Designing a Nanobody Against a STAS/SEC14 Domain-Containing Protein

The target, a STAS/SEC14 domain-containing protein from Hymenobacter (possibly one domain of it): MLTSTVATVFTNAVGTIEAHPQGYAIVRYHPGMVEIPALQELLMHLGQLLLQRGWRKVLVDSRELTVFRQEVKDWTRANWIAPVIPRPHELVLATLLPNNVFGRLAMAELQLSAASGNLNLNFDDEAAAHAYLGS

The starting binder, a nanobody (VHH): DVQLVESGGGLVQAGGSLGLSCAASGTIFRIVYMGWYRQAPGKQREMVATSFATGFTFYADSAKGRFTISRDNAKNTVYLQMNSLKPEDTAVYYCNYVERDGRGRALYYWGQGTQVTVSS

Modelled complex:
């Protein structure tokens, strides 16, 4: 069967949550300043989608991320990575790394914080990330 | 430890209202959020509403405009006011409570559940 449609579940200034028909979520981050209240809302919707569907797989499209302020990184570590926001404890993440070098450094810092409970693989090619999560 | 006790479930006609409460007892370190989940037969448990200690409140789309979460911090009690109830709201409702221990780790507590049945 050829066609399947990715469905938008939620969008705000920070990003877009999509549901992929092969049973994984997609988070597409937008360019611009990341404000914590909007990031929290985005991640609440992501966590809800994963819990509601019984999914554990996420494509993290961070190619458009620019600079994470330290306050945002610290918040993400304390609230998403060591999870307070409701989500599955064990995630399988396929990450499209930021195009911006400072974004890549920030992502690497957060990935190091996300020890033990999650499997995270980085990809340069979106088709490869989809193939990995679809398998 | 912490024990959660839900109350307020029952049978109500469609269009009616019902109020749930959940009290936390025991030694409590630091509450991060309290919330409500529900599970209908044959379905996955889903989040209905959460109230963070910071004041941030989240509602599932199915609850927005009809349900209101509130809390009494002095009593460590969370409430869910459910209005305009539909048969689709029939489920076991669970309260959920998250605290952060002295090392900063999240600790999760669940109640035993209370049945809500909405008849048409």
């Amino acid at each position: 069967m050829l066609t399947s449609t990715v469905a938008t579940v939620f969008t705000n200034a920070v990003g877009t949550i999509e549901a992929h028909p092969q049973g994984y979520a997609i988070v597409r981050y937008h360019p611009g300043m990341v404000e914590i209240p909007a990031l929290q809302e985005l991640l609440m919707h992501l966590g809800q989608l994963l819990l509601q569907r019984g999914w554990r797989k996420v494509l993290v499209d961070s190619r458009e991320l620019t600079v994470f302020r330290q306050e945002v990184k610290d918040w993400t570590r304390a609230n998403w990575i060591a999870p307070v926001i409701p989500r599955p404890h064990e995630l399988v993440l396929a990450t499209l790394l930021p195009n911006n070098v400072f974004g890549r450094l920030a992502m690497a810092e957060l990935q190091l914080s996300a020890a033990s409970g999650n499997l995270n693989l980085n990809f340069d090619d979106e088709a490869a990330a989809h193939a990995y999560l679809g398998s | 430890d912490v024990q959660l006790v839900e109350s307020g479930g029952g049978l109500v006609q469609a269009g009616g209202s019902l109020g749930l409460s959940c009290a936390a007892s025991g030694t409590i370190f630091r509450i991060v959020y309290m919330g409500w989940y529900r599970q209908a037969p044959g379905k996955q448990r889903e989040m209905v509403a959460t109230s963070f200690a910071t004041g941030f409140t989240f509602y599932a789309d199915s609850a927005k405009g009809r349900f209101t979460i509130s809390r009494d911090n002095a009593k460590n009690t969370v409430y869910l006011q459910m209005n305009s109830l539909k048969p689709e709201d029939t489920a076991v409702y669970y309260c959920n409570y998250v605290e952060r221990d002295g090392r900063g780790r999240a600790l999760y507590y669940w109640g035993q559940g209370t049945q809500v049945t909405v008849s048409s």

The site on the target had two parts. One was a helical face bearing Pro37, Gln40, Glu41, Met44, His45 and Gln48. The other ran from helical Ala78 and Asn79 into a nonpolar loop of Ala82, Pro83, Val84, Ile85 and Pro86. Residues are numbered sequentially along each chain, without an antibody scheme.

In the starting model, the nanobody's CDR2 and framework residue Met47 lay against the helical face, while CDR1 and CDR3 met the loop region. All structures and outcomes were computed rather than measured, so every effect on binding is a prediction. A script made each candidate by mutating the parent sequence, meaning the best design up to that point.

The first candidate changed phenylalanine 56 to leucine in CDR2, where the ring had rested against the target's Gln40 and Glu41. It underperformed in silico, and the parent sequence was kept. The variant could not be placed reliably on the target, so its contacts were unknown. A broad, flat ring may cover these long polar side chains better than a smaller residue can.

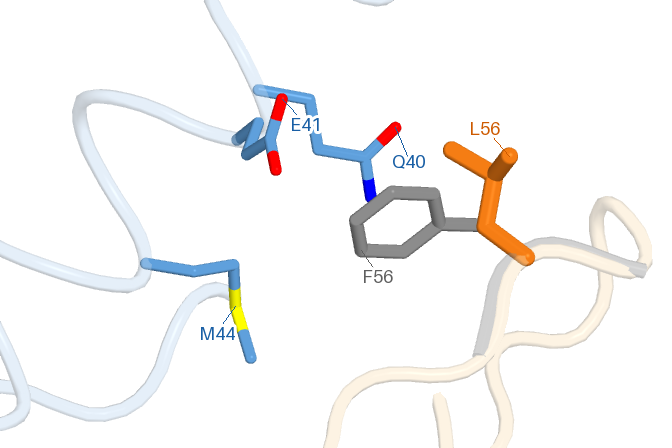
Phenylalanine 56 to leucine, laid onto the parent's pose, with the old side chain gray, the new one orange and target Gln40, Glu41 and Met44 blue. Only one of the repeated predictions is pictured each time, with dashes for its possible hydrogen bonds; a bond that most other predictions lack is treated as absent in the text.

The second candidate combined tyrosine 33 to arginine in CDR1 with threonine 54 to asparagine in CDR2. Tyr33 had leaned on the target's Val84 and Pro86, whereas Thr54 had no consistent partner. The pair was far superior by the score and entered the parent sequence. Arg33 stayed against Pro86 and hydrogen-bonded to the Val84 backbone, Asn54 hydrogen-bonded to target Gln40, and the binder's Phe52 gained contact with Val84. Arginine offers a nonpolar stem ending in hydrogen-bond donors, and asparagine's amide pairs readily with glutamine's. New bonds to both parts of the site plausibly helped, but neither mutation was tested alone.

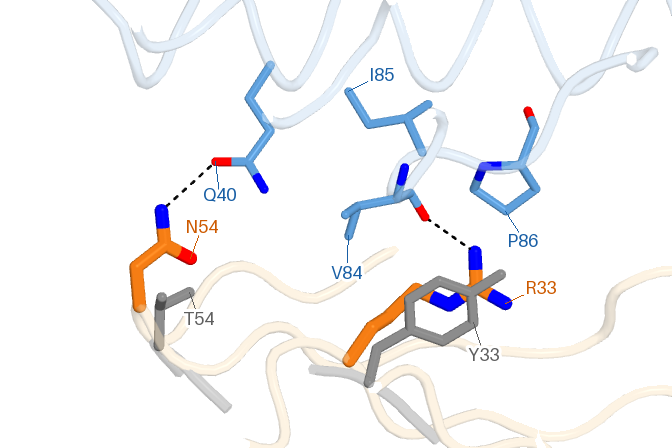
Tyrosine 33 to arginine and threonine 54 to asparagine, with target Gln40, Val84, Ile85 and Pro86.

Next came asparagine 54 to aspartate together with tyrosine 108 to aspartate in CDR3. Asn54 had hydrogen-bonded to the target's Gln40, and Tyr108 to its Pro83 backbone. The calculation strongly disfavored this candidate, which was dropped. No dependable pose emerged. Aspartate's charged side chain cannot donate a hydrogen bond and is costly to remove from water, which might have mattered at either position or both.

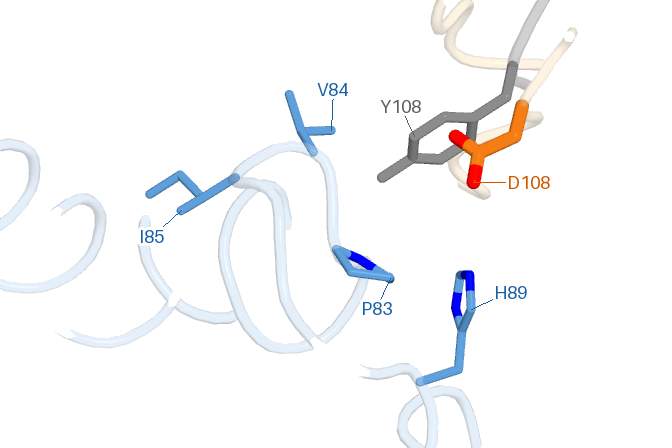
Tyrosine 108 to aspartate, with target Pro83, Val84, Ile85 and His89.

The fourth candidate changed alanine 106 to proline in CDR3, where the alanine had only grazed target Val84. It outperformed the parent sequence in silico and was carried forward. Pro106 settled against the target's Ala82. Its ring probably supplied more nonpolar surface to a nonpolar loop, and its restricted backbone may also have steadied CDR3.

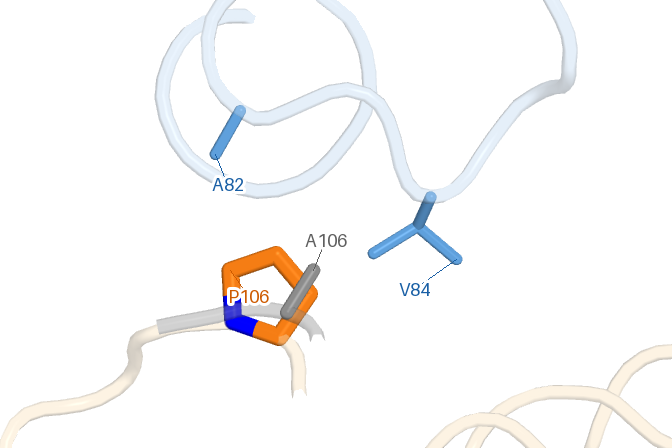
Alanine 106 to proline, with target Ala82 and Val84.

Another candidate changed phenylalanine 52 to methionine in CDR2. Phe52 had bridged the two parts of the site, touching the target's Met44, Val84 and Ile85. The mutation was expected to hurt badly and was discarded. Met52 only brushed Met44, Val84 and Pro86, and the nanobody shifted. Its Arg33 gained a hydrogen bond to the target's Pro83 backbone, while its Met47 and Thr50 reached target Leu51 and Pro86, respectively. In exchange, binder Val32 left Val84, and both Asn54 and Phe56 lost target Gln40. A flexible chain apparently could not seat the binder as the rigid ring had, and the new contacts did not compensate.

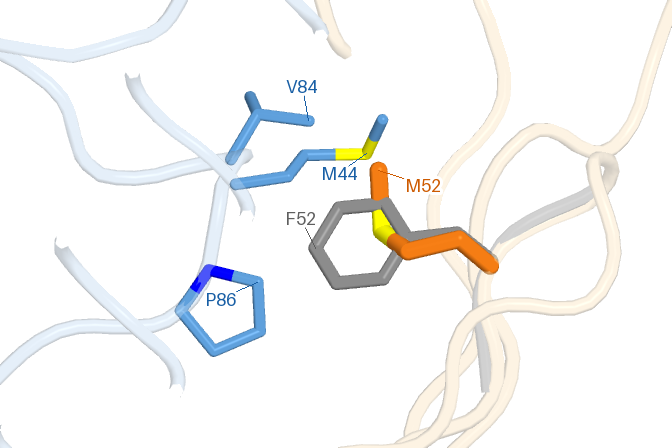
Phenylalanine 52 to methionine, with the parent laid onto the new pose beside target Met44, Val84 and Pro86.

The sixth candidate changed valine 32 to alanine, shortening a CDR1 side chain that touched target Val84. The calculation rated it about level, and the parent sequence stood. Ala32 still reached Val84, suggesting that a methyl group was enough for this contact.

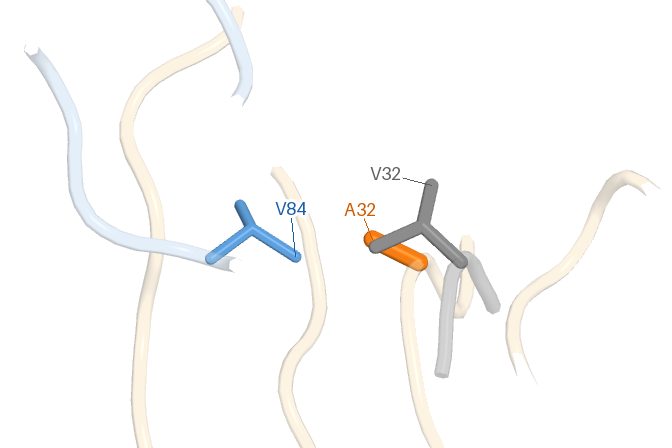
Valine 32 to alanine, with target Val84.

Then came arginine 100 to leucine in CDR3. Arg100 had lain against the target's Ala78 and hydrogen-bonded both to that residue's backbone and to Asn79. This candidate was far inferior by the score, so arginine remained. Modelling gave no trustworthy placement. Leucine has neither arginine's reach nor its side-chain donors, so the mutation likely removed a polar anchor where the target's helix gives way to the loop.

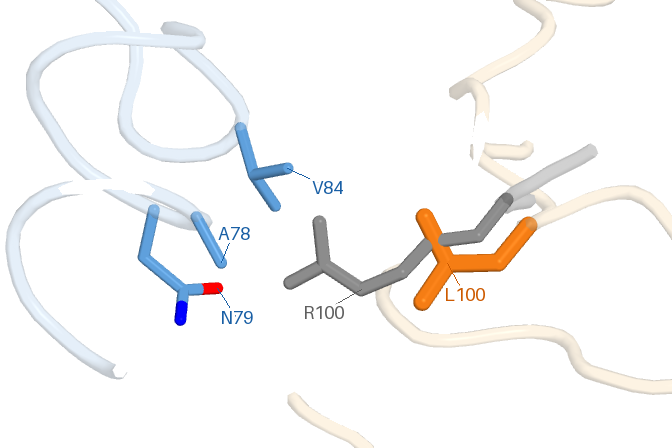
Arginine 100 to leucine, laid onto the parent's pose, with target Ala78, Asn79 and Val84.

The eighth candidate changed arginine 105 to lysine, at a CDR3 position with no persistent target contact. It performed much like the parent sequence in silico and was not adopted. Lysine found no lasting partner either, and exchanging one positive residue for another away from the target presumably altered little.

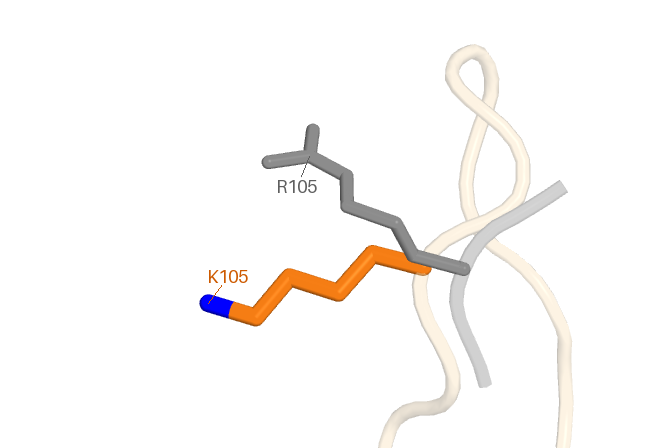
Arginine 105 to lysine, with no target residue near enough to draw.

The next mutation was phenylalanine 56 to serine. In the current parent sequence, the ring covered the target's Gln40, Glu41 and Met44. Serine was disfavored by the calculation and set aside. Ser56 formed a hydrogen bond to Gln40, but the binder's Asn54 lost its own, while Arg33 gained some packing against target Val84. In effect, one hydrogen bond replaced another and the ring's coverage disappeared. Taken with the leucine result, this suggested that position 56 benefited from a large aromatic surface.

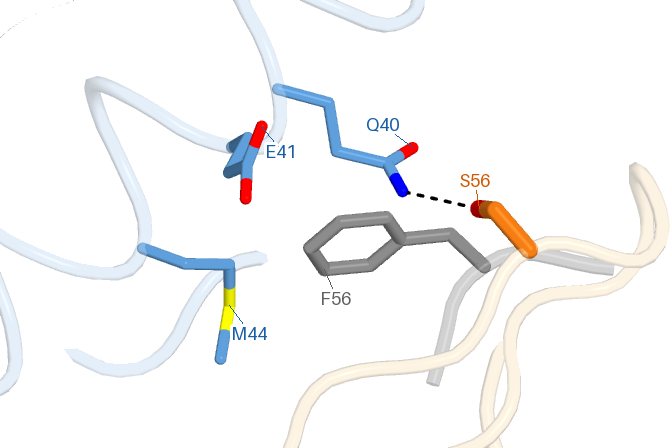
Phenylalanine 56 to serine, with target Gln40, Glu41 and Met44.

The tenth candidate changed tyrosine 108 to asparagine in CDR3, where the tyrosine had hydrogen-bonded to the backbone of target Pro83. It was superior by the score and became the parent sequence. Asn108 had no stable contact of its own, but the binder's Pro106 now lay against Pro83, and its Met47 against target Met44. Removing the bulky ring may have let other residues fit more closely. Since the tyrosine's hydrogen bond was dispensable here, the earlier double aspartate more likely suffered from added charge or from the change at position 54.

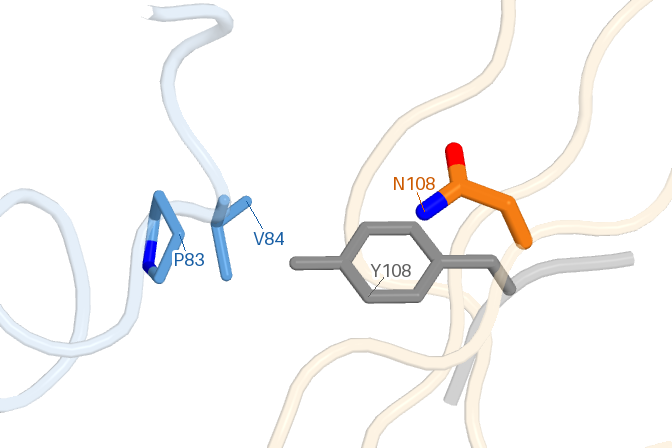
Tyrosine 108 to asparagine, with target Pro83 and Val84.

Aspartate 101 to glycine followed, at a CDR3 position that did not consistently engage the target. The calculation was essentially indifferent, and aspartate stayed. Gly101 also lacked a regular partner, so this side chain seemed to contribute little to the modelled interface.

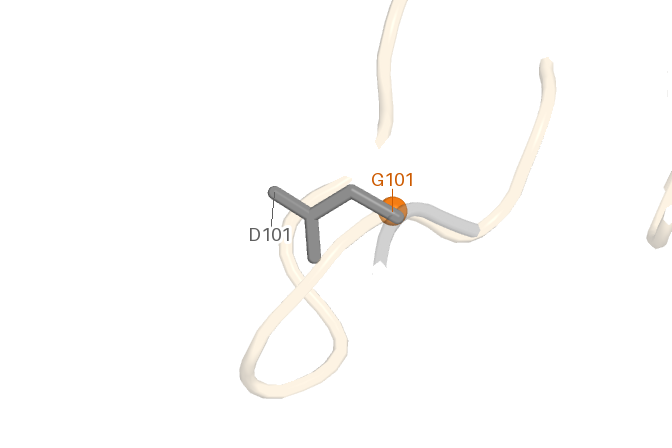
Aspartate 101 to glycine, with no target residue near enough to draw.

The twelfth candidate changed phenylalanine 58 to isoleucine in CDR2. Phe58 had spread across Met44, His45 and Gln48 on the target's helical face. The variant underperformed severely in silico and was rejected. It yielded no convincing pose. Hydrophobicity alone seemed insufficient, perhaps because a short, branched side chain cannot span neighboring helical turns as a ring does.

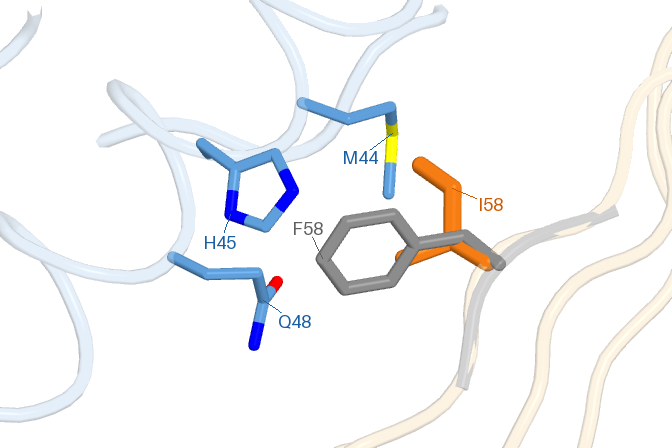
Phenylalanine 58 to isoleucine, laid onto the parent's pose, with target Met44, His45 and Gln48.

Phenylalanine 58 to serine then put a small polar residue where the same ring had met target Met44, His45 and Gln48. This was heavily disfavored by the calculation, and Phe58 was retained. Again the binder's placement was uncertain. With a nonpolar and a polar replacement both faring poorly, loss of the ring was the simplest explanation.

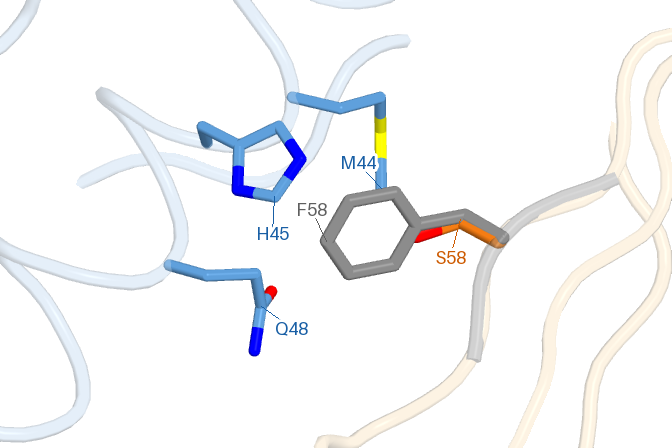
Phenylalanine 58 to serine, laid onto the parent's pose, with target Met44, His45 and Gln48.

The fourteenth candidate changed phenylalanine 52 to tyrosine, adding a hydroxyl to the ring that sat among the target's Met44, Val84 and Ile85. It was far inferior by the score and was not kept. No reliable complex was obtained. The hydroxyl may have lacked room or a hydrogen-bond partner in these nonpolar surroundings. Together with methionine, tyrosine suggested that this position was sensitive to both shape and polarity.

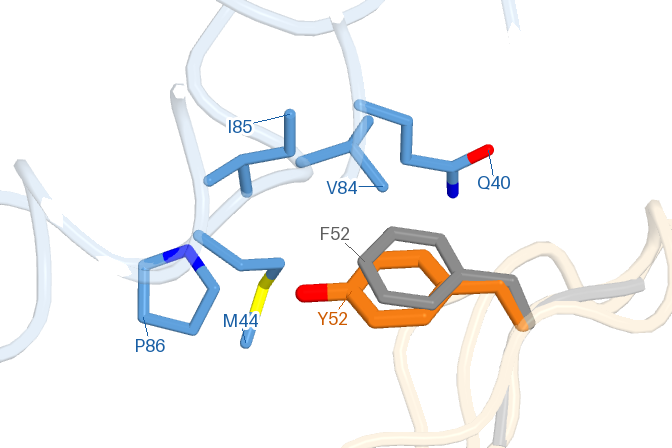
Phenylalanine 52 to tyrosine, laid onto the parent's pose, with target Gln40, Met44, Val84, Ile85 and Pro86.

Arginine 105 to lysine was then tried in the parent sequence carrying Asn108, where Arg105 still had no lasting contact with the target. The result was again roughly neutral in silico, and arginine stayed. Lys105 likewise remained unengaged, consistent with a position outside the interface.

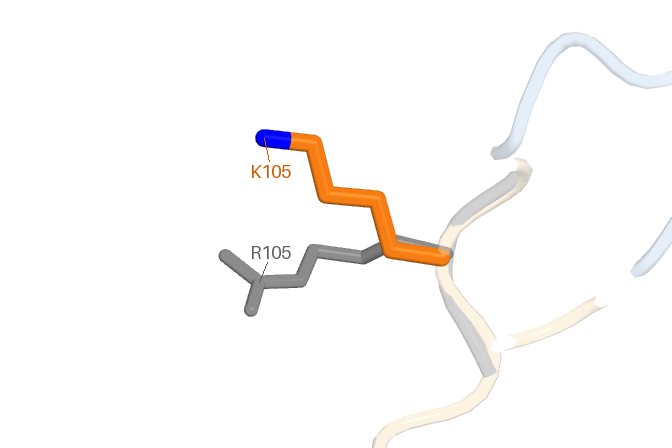
Arginine 105 to lysine in this later candidate, with no target residue near enough to draw.

The best design overall carried tyrosine 33 to arginine, threonine 54 to asparagine, alanine 106 to proline and tyrosine 108 to asparagine. It far outperformed the starting nanobody in silico, and its interface was predicted with confidence.

Its sequence: DVQLVESGGGLVQAGGSLGLSCAASGTIFRIVRMGWYRQAPGKQREMVATSFANGFTFYADSAKGRFTISRDNAKNTVYLQMNSLKPEDTAVYYCNYVERDGRGRPLNYWGQGTQVTVSS

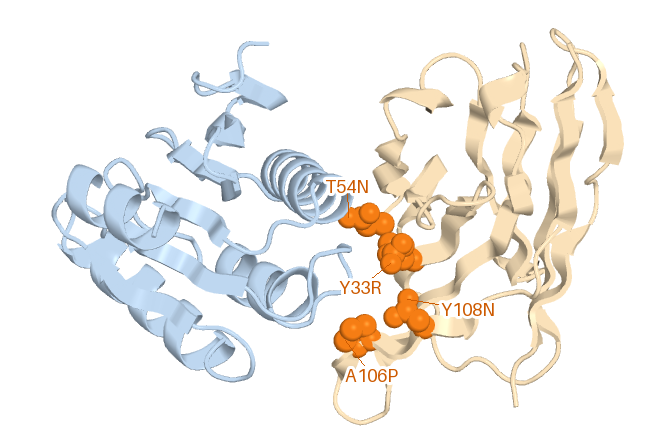
The whole final complex, with the target pale blue, the binder pale orange and side chains that differ from the start as orange spheres.

Against this target, the predictions favored three phenylalanines in CDR2, gathered around the target's Met44. Phe52 bridged to Val84 and Ile85 in the target's loop, Phe56 covered its Gln40 and Glu41, and Phe58 covered its His45 and Gln48. Around this core, they favored hydrogen-bond donors: Arg100 for the target's Ala78 backbone and Asn79, and, supported only as a pair, Arg33 for its Val84 backbone and Asn54 for its Gln40. Beside the target's loop, the binder did best with proline at 106 and a modest, neutral asparagine at 108. Valine or alanine served at 32, and positions 101 and 105 tolerated the mutations tried.

The predictions argued against replacing any of the three rings with a nonaromatic side chain, adding a hydroxyl at 52, putting leucine at 100, or placing aspartates at 54 and 108 together.